Engineer: What is the target, and where does the binder sit?

Analyst: It is a transketolase-like TK C-terminal-containing protein from Bacteroidales, possibly a single domain of it. The site spans a helix face, a neighboring strand and a hydrophobic patch beyond. Every structure and outcome here is a prediction, with no binding experiment behind it.

Engineer: The target sequence is: MRPVDAPAVTLVANGSEVSLLMEVAALLAKEGVEARVVSVPSIGLFLDQPADYRKSVIPNNAPVFGLTAGLPSTLRSVVGPFGEVFGLDHFGASAPYKVLDEKFGFTPQAVLERVRLYMSK

The starting nanobody is: DVQLVESGGGLVHPGGSLRLSCAASGRTSNIYFTGWFRQAPGKDREFVAAIIWSKGTEYYADSVQGRFTISRDNDKNSVYLQMNSLKPEDTAVYYCAAFISPNKDNPLVMDWYWGRGTQVTVSS

Here is the predicted structure of the unmutated complex.
């Protein structure tokens, strides 16, 4: 059965961070918040699609939260002017995956808290 | 399209057990996790349990922890909820839910899909 309503929040990623957003979606569901997760590996190809299609994938009448291991500007065009993007503030972070998780807050619980704060605004 | 079909509900005495089943069919190429929610009369739908398919990690609501066990059968696209030590407050319609992307295209969109529900009644 297909969803009949827009999601309470749309979580967007353009890389390996999608698996992290899946865990965040499970945590949100435990709290009664039904999220959509969207992987956009090619931002350019997505933006070339018709506006009606893009809005069906990432609705603009609900919060949109982007997660990237790169610069937040990478996702801005996808999440829109009122969406929030969490990413790296610096060019060239090269730490091992475990260090990146701890140092930059790329864990399911840390991302969940950022999503909660964003949705409370 | 994706369809989720629940079975195994019924009437049971307090302290009894039931096993719910949910079969997924249709475009189920990318199932990321499955779970169960329930809704009692006059209350909001609430989370019961979920299992992440890639990791096998299980999540449970506090109210069912230790009494309910979620499991899945990879070969049959099925998820099960074993409910033991049932109490009257477990009475509800139980919905199978799954987080699925029916397509493998760009973009990949993962949404919640819901079954029609199965009634569980725990009463003397």
């Amino acid at each position: 059965m297909r969803p009949v309503d827009a999601p309470a929040v749309t979580l967007v990623a353009n890389g390996s961070e999608v698996s992290l957003l899946m865990e965040v979606a499970a945590l949100l569901a435990k709290e009664g918040v039904e999220a959509r997760v969207v992987s956009v590996p090619s931002i350019g190809l997505f933006l070339d699609q018709p506006a009606d299609y893009r809005k069906s994938v990432i609705p603009n009448n609900a919060p949109v939260f982007g997660l990237t291991a790169g610069l937040p500007s990478t996702l801005r065009s996808v999440v829109g002017p009122f969406g929030e993007v969490f990413g790296l503030d610096h060019f060239g972070a090269s730490a091992p995956y475990k260090v990146l998780d701890e140092k930059f807050g790329f864990t399911p619980q840390a991302v969940l808290e950022r999503v909660r704060l964003y949705m409370s605004k | 399209d994706v369809q989720l079909v629940e079975s195994g509900g019924g009437l049971v005495h307090p302290g009894g057990s039931l096993r719910l089943s949910c079969a997924a069919s249709g475009r189920t190429s990318n199932i990321y996790f499955t779970g169960w929610f329930r809704q009692a009369p006059g209350k909001d739908r609430e989370f019961v349990a979920a299992i992440i398919w890639s990791k096998g990690t299980e999540y449970y609501a506090d109210s069912v922890q230790g009494r309910f066990t979620i499991s899945r059968d990879n070969d049959k696209n099925s998820v099960y909820l074993q409910m033991n030590s049932l109490k009257p407050e477990d009475t509800a319609v139980y919905y199978c839910a799954a987080f699925i992307s029916p397509n493998k295209d760009n973009p990949l969109v993962m949404d919640w899909y819901w079954g029609r529900g199965t009634q569980v009644t725990v009463s003397s």

Numbering is sequential along each chain, with no antibody scheme. What does Leu108Asn do? In the binder's CDR3, Leu108 makes a backbone hydrogen bond with target Ser39.

Analyst: The variant is inferior by the score, so the starting design remains the parent, the best so far. Asn108 adds a hydrogen bond to the Ser39 backbone, but its neighbors lose target Val40, Pro41 and Phe46. That packing may matter more.

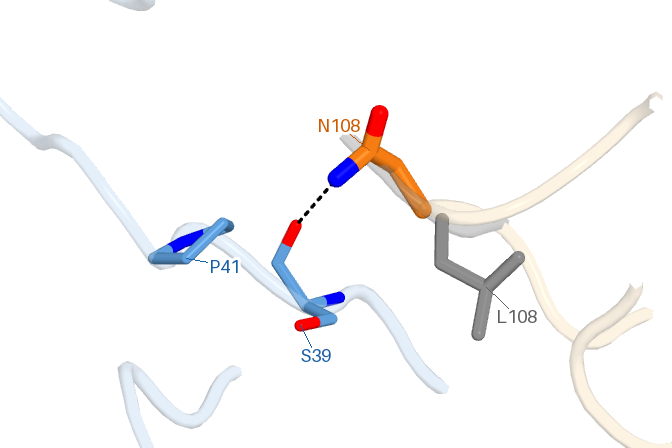
Leu108Asn near target Ser39 and Pro41, with the old side chain gray, the new one orange and target residues blue. Only one of the repeated predictions is pictured each time, with dashes for its possible hydrogen bonds; some don't hold up in repeat predictions, and the text doesn't count them.

Engineer: And Phe99Tyr/Asp111Ala in CDR3? Phe99 rests on target Met22, Ala25 and Val37, while Asp111 touches Pro3 and forms a salt bridge with Arg36.

Analyst: It is computed to be strongly unfavorable, and no reliable binding arrangement emerges. Losing the charge pair or burying a hydroxyl could be responsible.

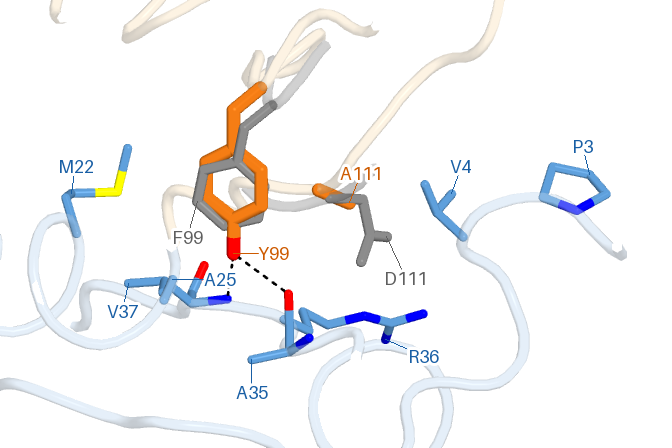
Phe99Tyr/Asp111Ala with target Pro3, Met22, Arg36 and Val37.

Engineer: What about Tyr32Thr/Phe33Leu? These CDR1 residues touch target Met22 and Ala26, respectively.

Analyst: The modelled interaction gets stronger, and this becomes the parent. Thr32 only grazes Met22, Leu33 keeps Ala26, and binder Ile52 and Lys55 reach target Glu23, although CDR3 loses some packing. Smaller side chains may let CDR2 settle against the helix.

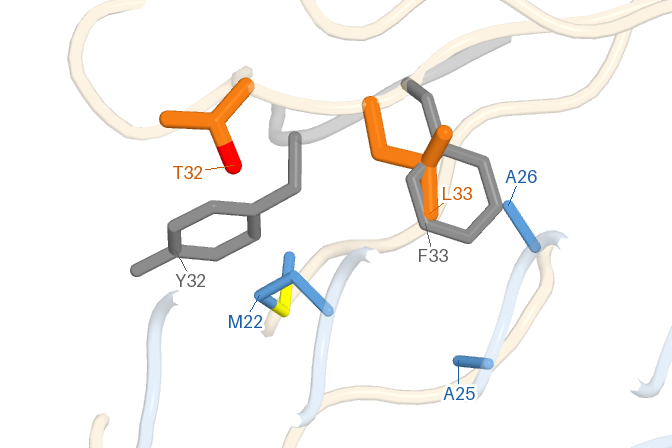
Tyr32Thr/Phe33Leu beside target Met22, Ala25 and Ala26.

Engineer: How does Met110Pro/Tyr113Gly fare in CDR3? Met110 touches target Met22 and pairs backbones with Val37; Tyr113 touches target Met1 and Arg2.

Analyst: It is far inferior by the score, with no dependable placement. Proline lacks the amide hydrogen used in strand pairing and glycine removes a ring, so either could contribute.

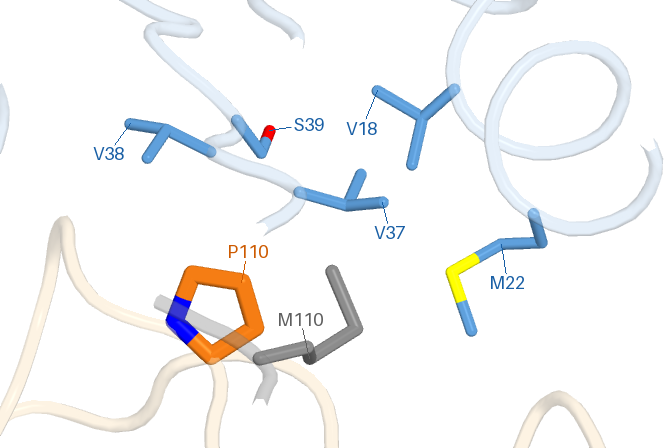
Met110Pro near target Met22, Val37 and Val38.

Engineer: And Pro107Thr? In this parent, that CDR3 proline has no consistent target contact.

Analyst: The modelled interaction gets weaker. Thr107 brushes target Ser39, while binder Asn106 loses its hydrogen bond to target Tyr53 and Leu108 leaves target Pro41. Proline's rigidity probably helps position its neighbors.

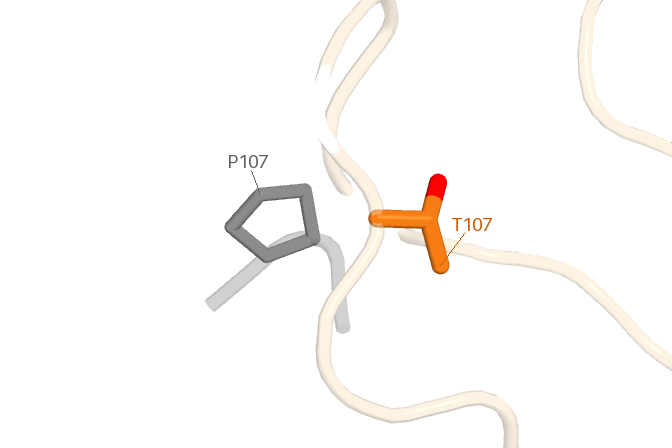
Pro107Thr, with no target residue near enough to draw.

Engineer: What about Leu108Val/Trp112Phe in CDR3? Leu108 contacts target Ser39 and Pro41, and Trp112 lies against target Ala29 and Glu34.

Analyst: The pair is computed to be very unfavorable. Val108 keeps only the backbone bond, and Phe112 merely skims target Val4 and Ala35. The smaller ring may not fill tryptophan's space, though its effect is not isolated.

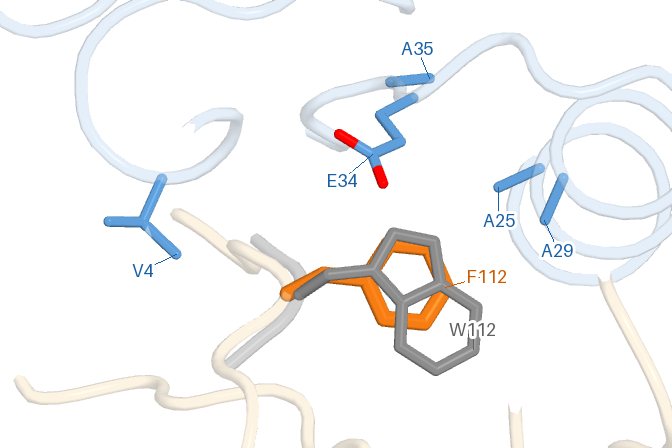
Trp112Phe among target Val4, Ala29, Glu34 and Ala35.

Engineer: And Ile52Leu/Asn106Pro? Ile52 in CDR2 touches target Glu23, and Asn106 in CDR3 hydrogen-bonds to target Tyr53.

Analyst: This variant is superior by the score, and both mutations pass into the parent. Leu52 keeps Glu23, Pro106 meets target Pro41, and binder Pro107 settles onto target Phe46, Tyr53 and Val57. Consecutive prolines may stiffen the loop over that hydrophobic patch, but Leu52 could also contribute.

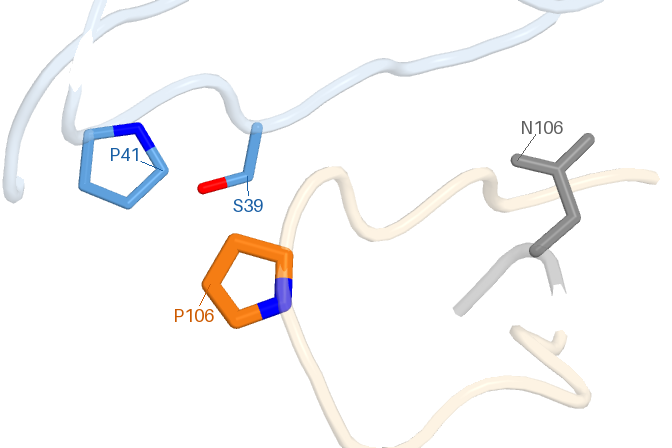
Asn106Pro near target Ser39 and Pro41, with the old binder overlaid on the new pose.

Engineer: What does Leu108Phe/Asp111Pro do? Leu108 pairs with target Ser39, and Asp111 contacts target Pro3 and Arg36.

Analyst: The modelled interaction gets much weaker, and the binder's position becomes uncertain. Proline removes the Arg36 salt bridge and constrains the backbone, while phenylalanine may crowd the strand.

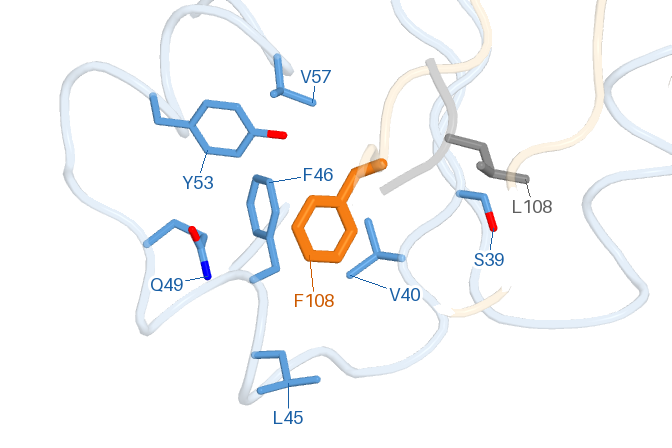
Leu108Phe with target Ser39, Phe46, Tyr53 and Val57.

Engineer: And Phe99Trp/Val109Phe? Phe99 now touches target Met22, Ala25 and Ala35 through Val37; Val109, also in CDR3, touches target Arg36 and Val57.

Analyst: By the score it is far inferior, and no trustworthy complex results. Both side chains grow, plausibly beyond the room available.

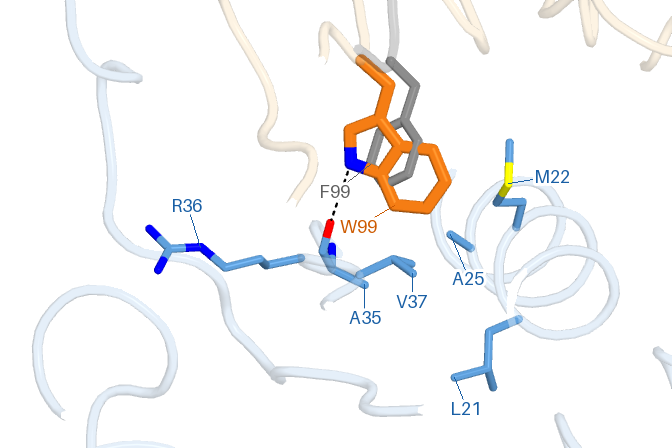
Phe99Trp among target Met22, Ala25, Ala35 and Val37.

Engineer: What about Phe99Tyr/Pro107Ala? Phe99 sits between the target's helix and strand, and Pro107 covers target Phe46, Tyr53 and Val57.

Analyst: It is computed to be strongly unfavorable. Tyr99 hydrogen-bonds to the target Ala35 backbone, and the Ala107 backbone to Tyr53, but Ala107 retains packing only with Phe46. The polar bonds apparently fail to repay the lost nonpolar contact.

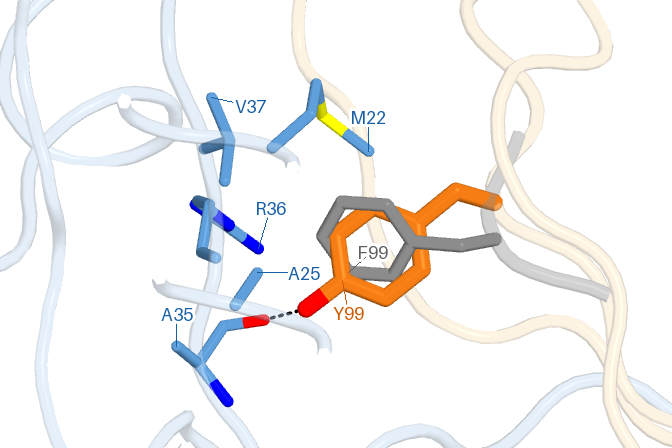
Phe99Tyr near target Met22, Ala25, Ala35 and Val37.

Engineer: How does Tyr59His fare? This CDR2 tyrosine lies on target Ala26 and Leu27.

Analyst: It is inferior by the score. His59 keeps Leu27 but loses Ala26, suggesting that a smaller, more polar ring covers this nonpolar surface less well.

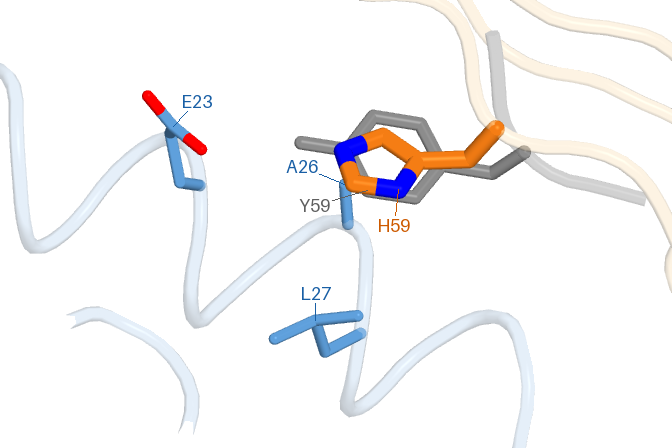
Tyr59His beside target Glu23, Ala26 and Leu27.

Engineer: And Thr32Val/Leu52Thr? Thr32 grazes target Met22, and Leu52 touches target Glu23.

Analyst: The modelled interaction gets much weaker. Val32 rests on Met22, but Thr52 has no stable contact and binder Lys55 loses its salt bridge to Glu23. Binder Tyr59 and Phe99 also shed contacts, so the fit along the helix may be disturbed.

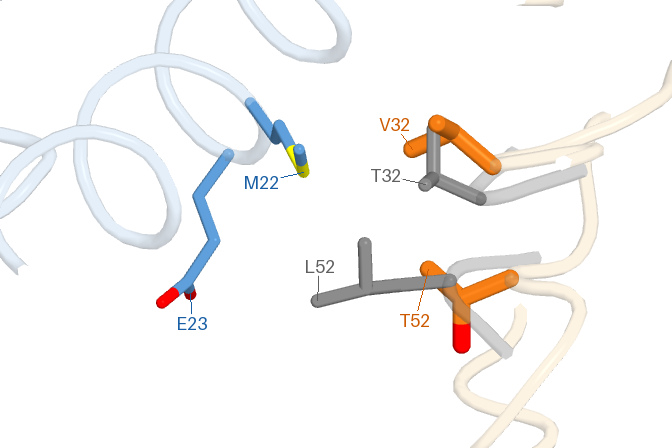
Thr32Val/Leu52Thr with target Met22 and Glu23.

Engineer: What about Leu33Arg/Tyr59Gln? Both old residues touch target Ala26, and Tyr59 also reaches Leu27.

Analyst: The variant is far inferior by the score. Arg33 forms a salt bridge with target Glu23 while binder Lys55 loses its own, and Gln59 shifts to target Lys30. This seems to trade one charge pair for another while giving up aromatic packing.

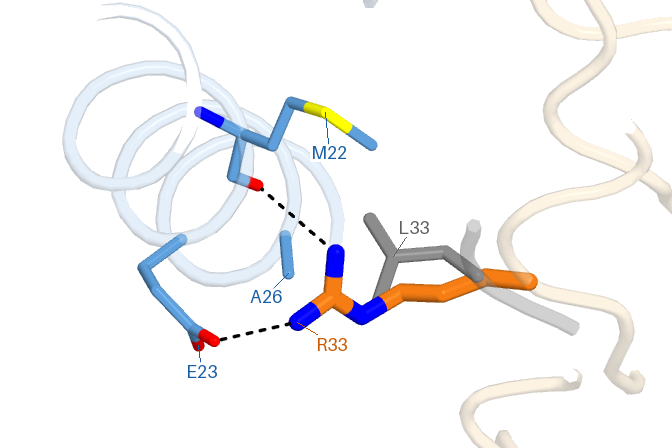
Leu33Arg near target Met22, Glu23 and Ala26.

Engineer: And Thr32Ile/Phe99Ser? Thr32 lightly touches target Met22, while Phe99 spans helix and strand.

Analyst: It is computed to be unfavorable. Ile32 gains packing against Met22, but Ser99 makes no lasting contact, probably leaving a hydrophobic space unfilled.

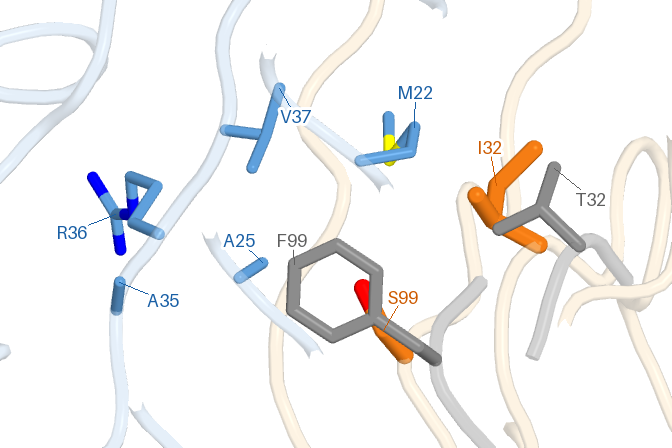
Thr32Ile/Phe99Ser with target Met22, Ala25 and Val37.

Engineer: What does Phe99Val/Leu108Val do? It replaces that same ring and the leucine on target Ser39.

Analyst: The score is essentially unchanged, and the parent stays. Val99 touches only target Met22, and Val108 keeps the backbone bond. Binder Leu33 and Leu52 also reach Met22, and Trp112 bonds to the target Ala35 backbone, which may compensate. Valine's tolerance here also casts suspicion on Trp112Phe in the earlier pair.

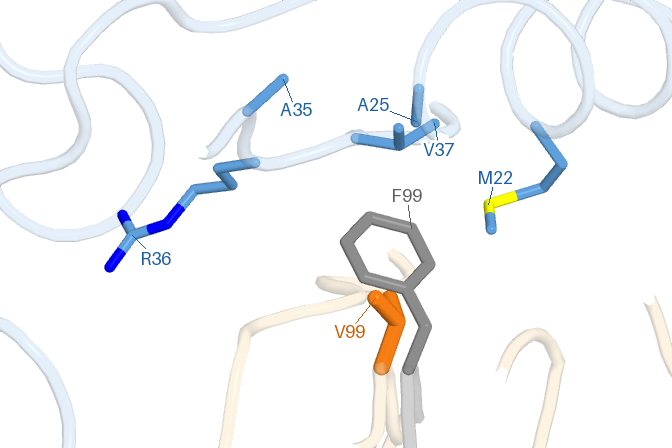
Phe99Val among target Met22, Ala25, Ala35 and Val37.

Engineer: And Thr32Tyr/Leu52Ala, where threonine brushes target Met22 and leucine meets Glu23?

Analyst: The modelled interaction is about level, so neither mutation is kept. Tyr32 lies against Met22 while Ala52 loses contact, and these may offset each other. Unlike in Thr32Val/Leu52Thr, the binder's Lys55 salt bridge survives, which may explain the difference.

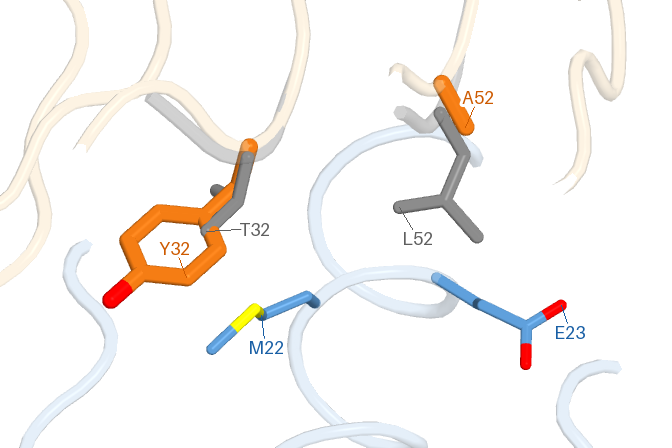
Thr32Tyr/Leu52Ala beside target Met22 and Glu23.

Engineer: What about Leu108Ala/Val109Ala? Leu108 lies on target Ser39, and Val109 touches target Arg36 and Val57.

Analyst: It is computed to be very unfavorable. The backbone bond and the Arg36 contact persist, but packing against Ser39 and Val57 disappears. Strand pairing seems to need side-chain support.

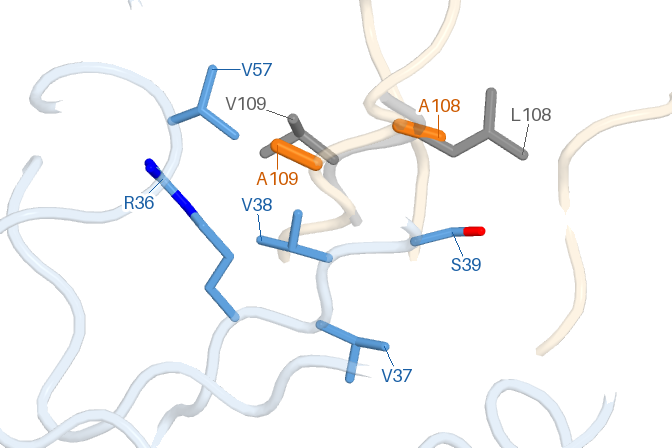
Leu108Ala/Val109Ala with target Arg36, Ser39 and Val57.

Engineer: And Met110Tyr? Met110 touches target Met22 and Val37 and pairs backbones with the latter.

Analyst: The modelled interaction gets stronger, making this the parent. Tyr110 keeps the same partners and backbone bond, so the contacts alone do not explain the gain. A rigid ring may fill the space better.

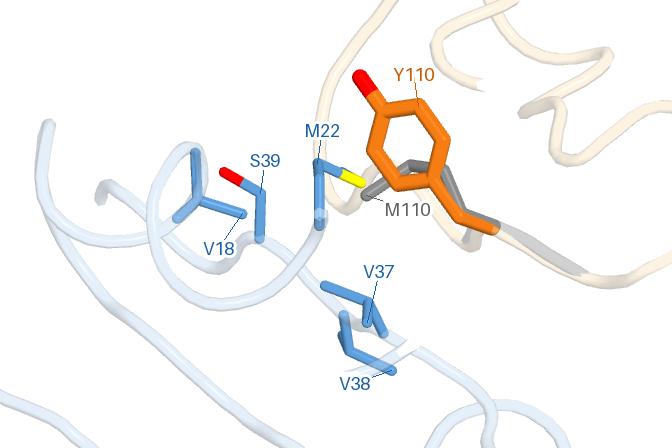
Met110Tyr near target Val18, Met22 and Val37.

Engineer: Which design is best overall?

Analyst: The one carrying Tyr32Thr/Phe33Leu/Ile52Leu/Asn106Pro/Met110Tyr. It is far superior to the start by the score, with a confidently predicted interface. Its sequence is: DVQLVESGGGLVHPGGSLRLSCAASGRTSNITLTGWFRQAPGKDREFVAAILWSKGTEYYADSVQGRFTISRDNDKNSVYLQMNSLKPEDTAVYYCAAFISPNKDPPLVYDWYWGRGTQVTVSS

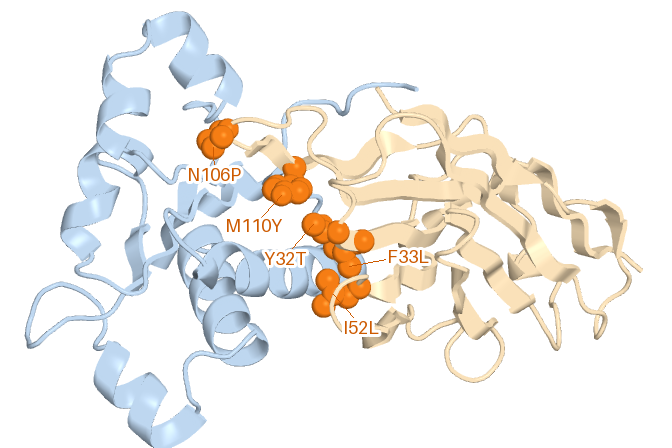
The whole final complex, with the target pale blue, the binder pale orange and side chains differing from the start as orange spheres.

Engineer: What does this target want from a binder?

Analyst: The predictions favor a CDR3 that pairs with the target strand, joining the backbones of binder 108 and 110 to Ser39 and Val37. They favor medium aliphatic side chains at 108 and 109, tyrosine at 110, and prolines at 106 and 107 over target Pro41, Phe46, Tyr53 and Val57. Binder Asp111 pairs with target Arg36, and Trp112 covers target Ala29 and Glu34. Binder position 99 suits phenylalanine, with valine tolerated alongside Leu108Val.

Along the helix, they favor binder Leu33 and Tyr59 over the target's Ala26 and Leu27 surface, and binder Lys55 paired with target Glu23. Binder positions 32 and 52 allow some variation, depending on the combination.

They disfavor proline at 110 or 111, larger rings at 99, and phenylalanine or alanine at 108 and 109, though all that evidence comes from paired mutations. They also weigh against gaining a hydrogen bond or salt bridge at the expense of nonpolar packing.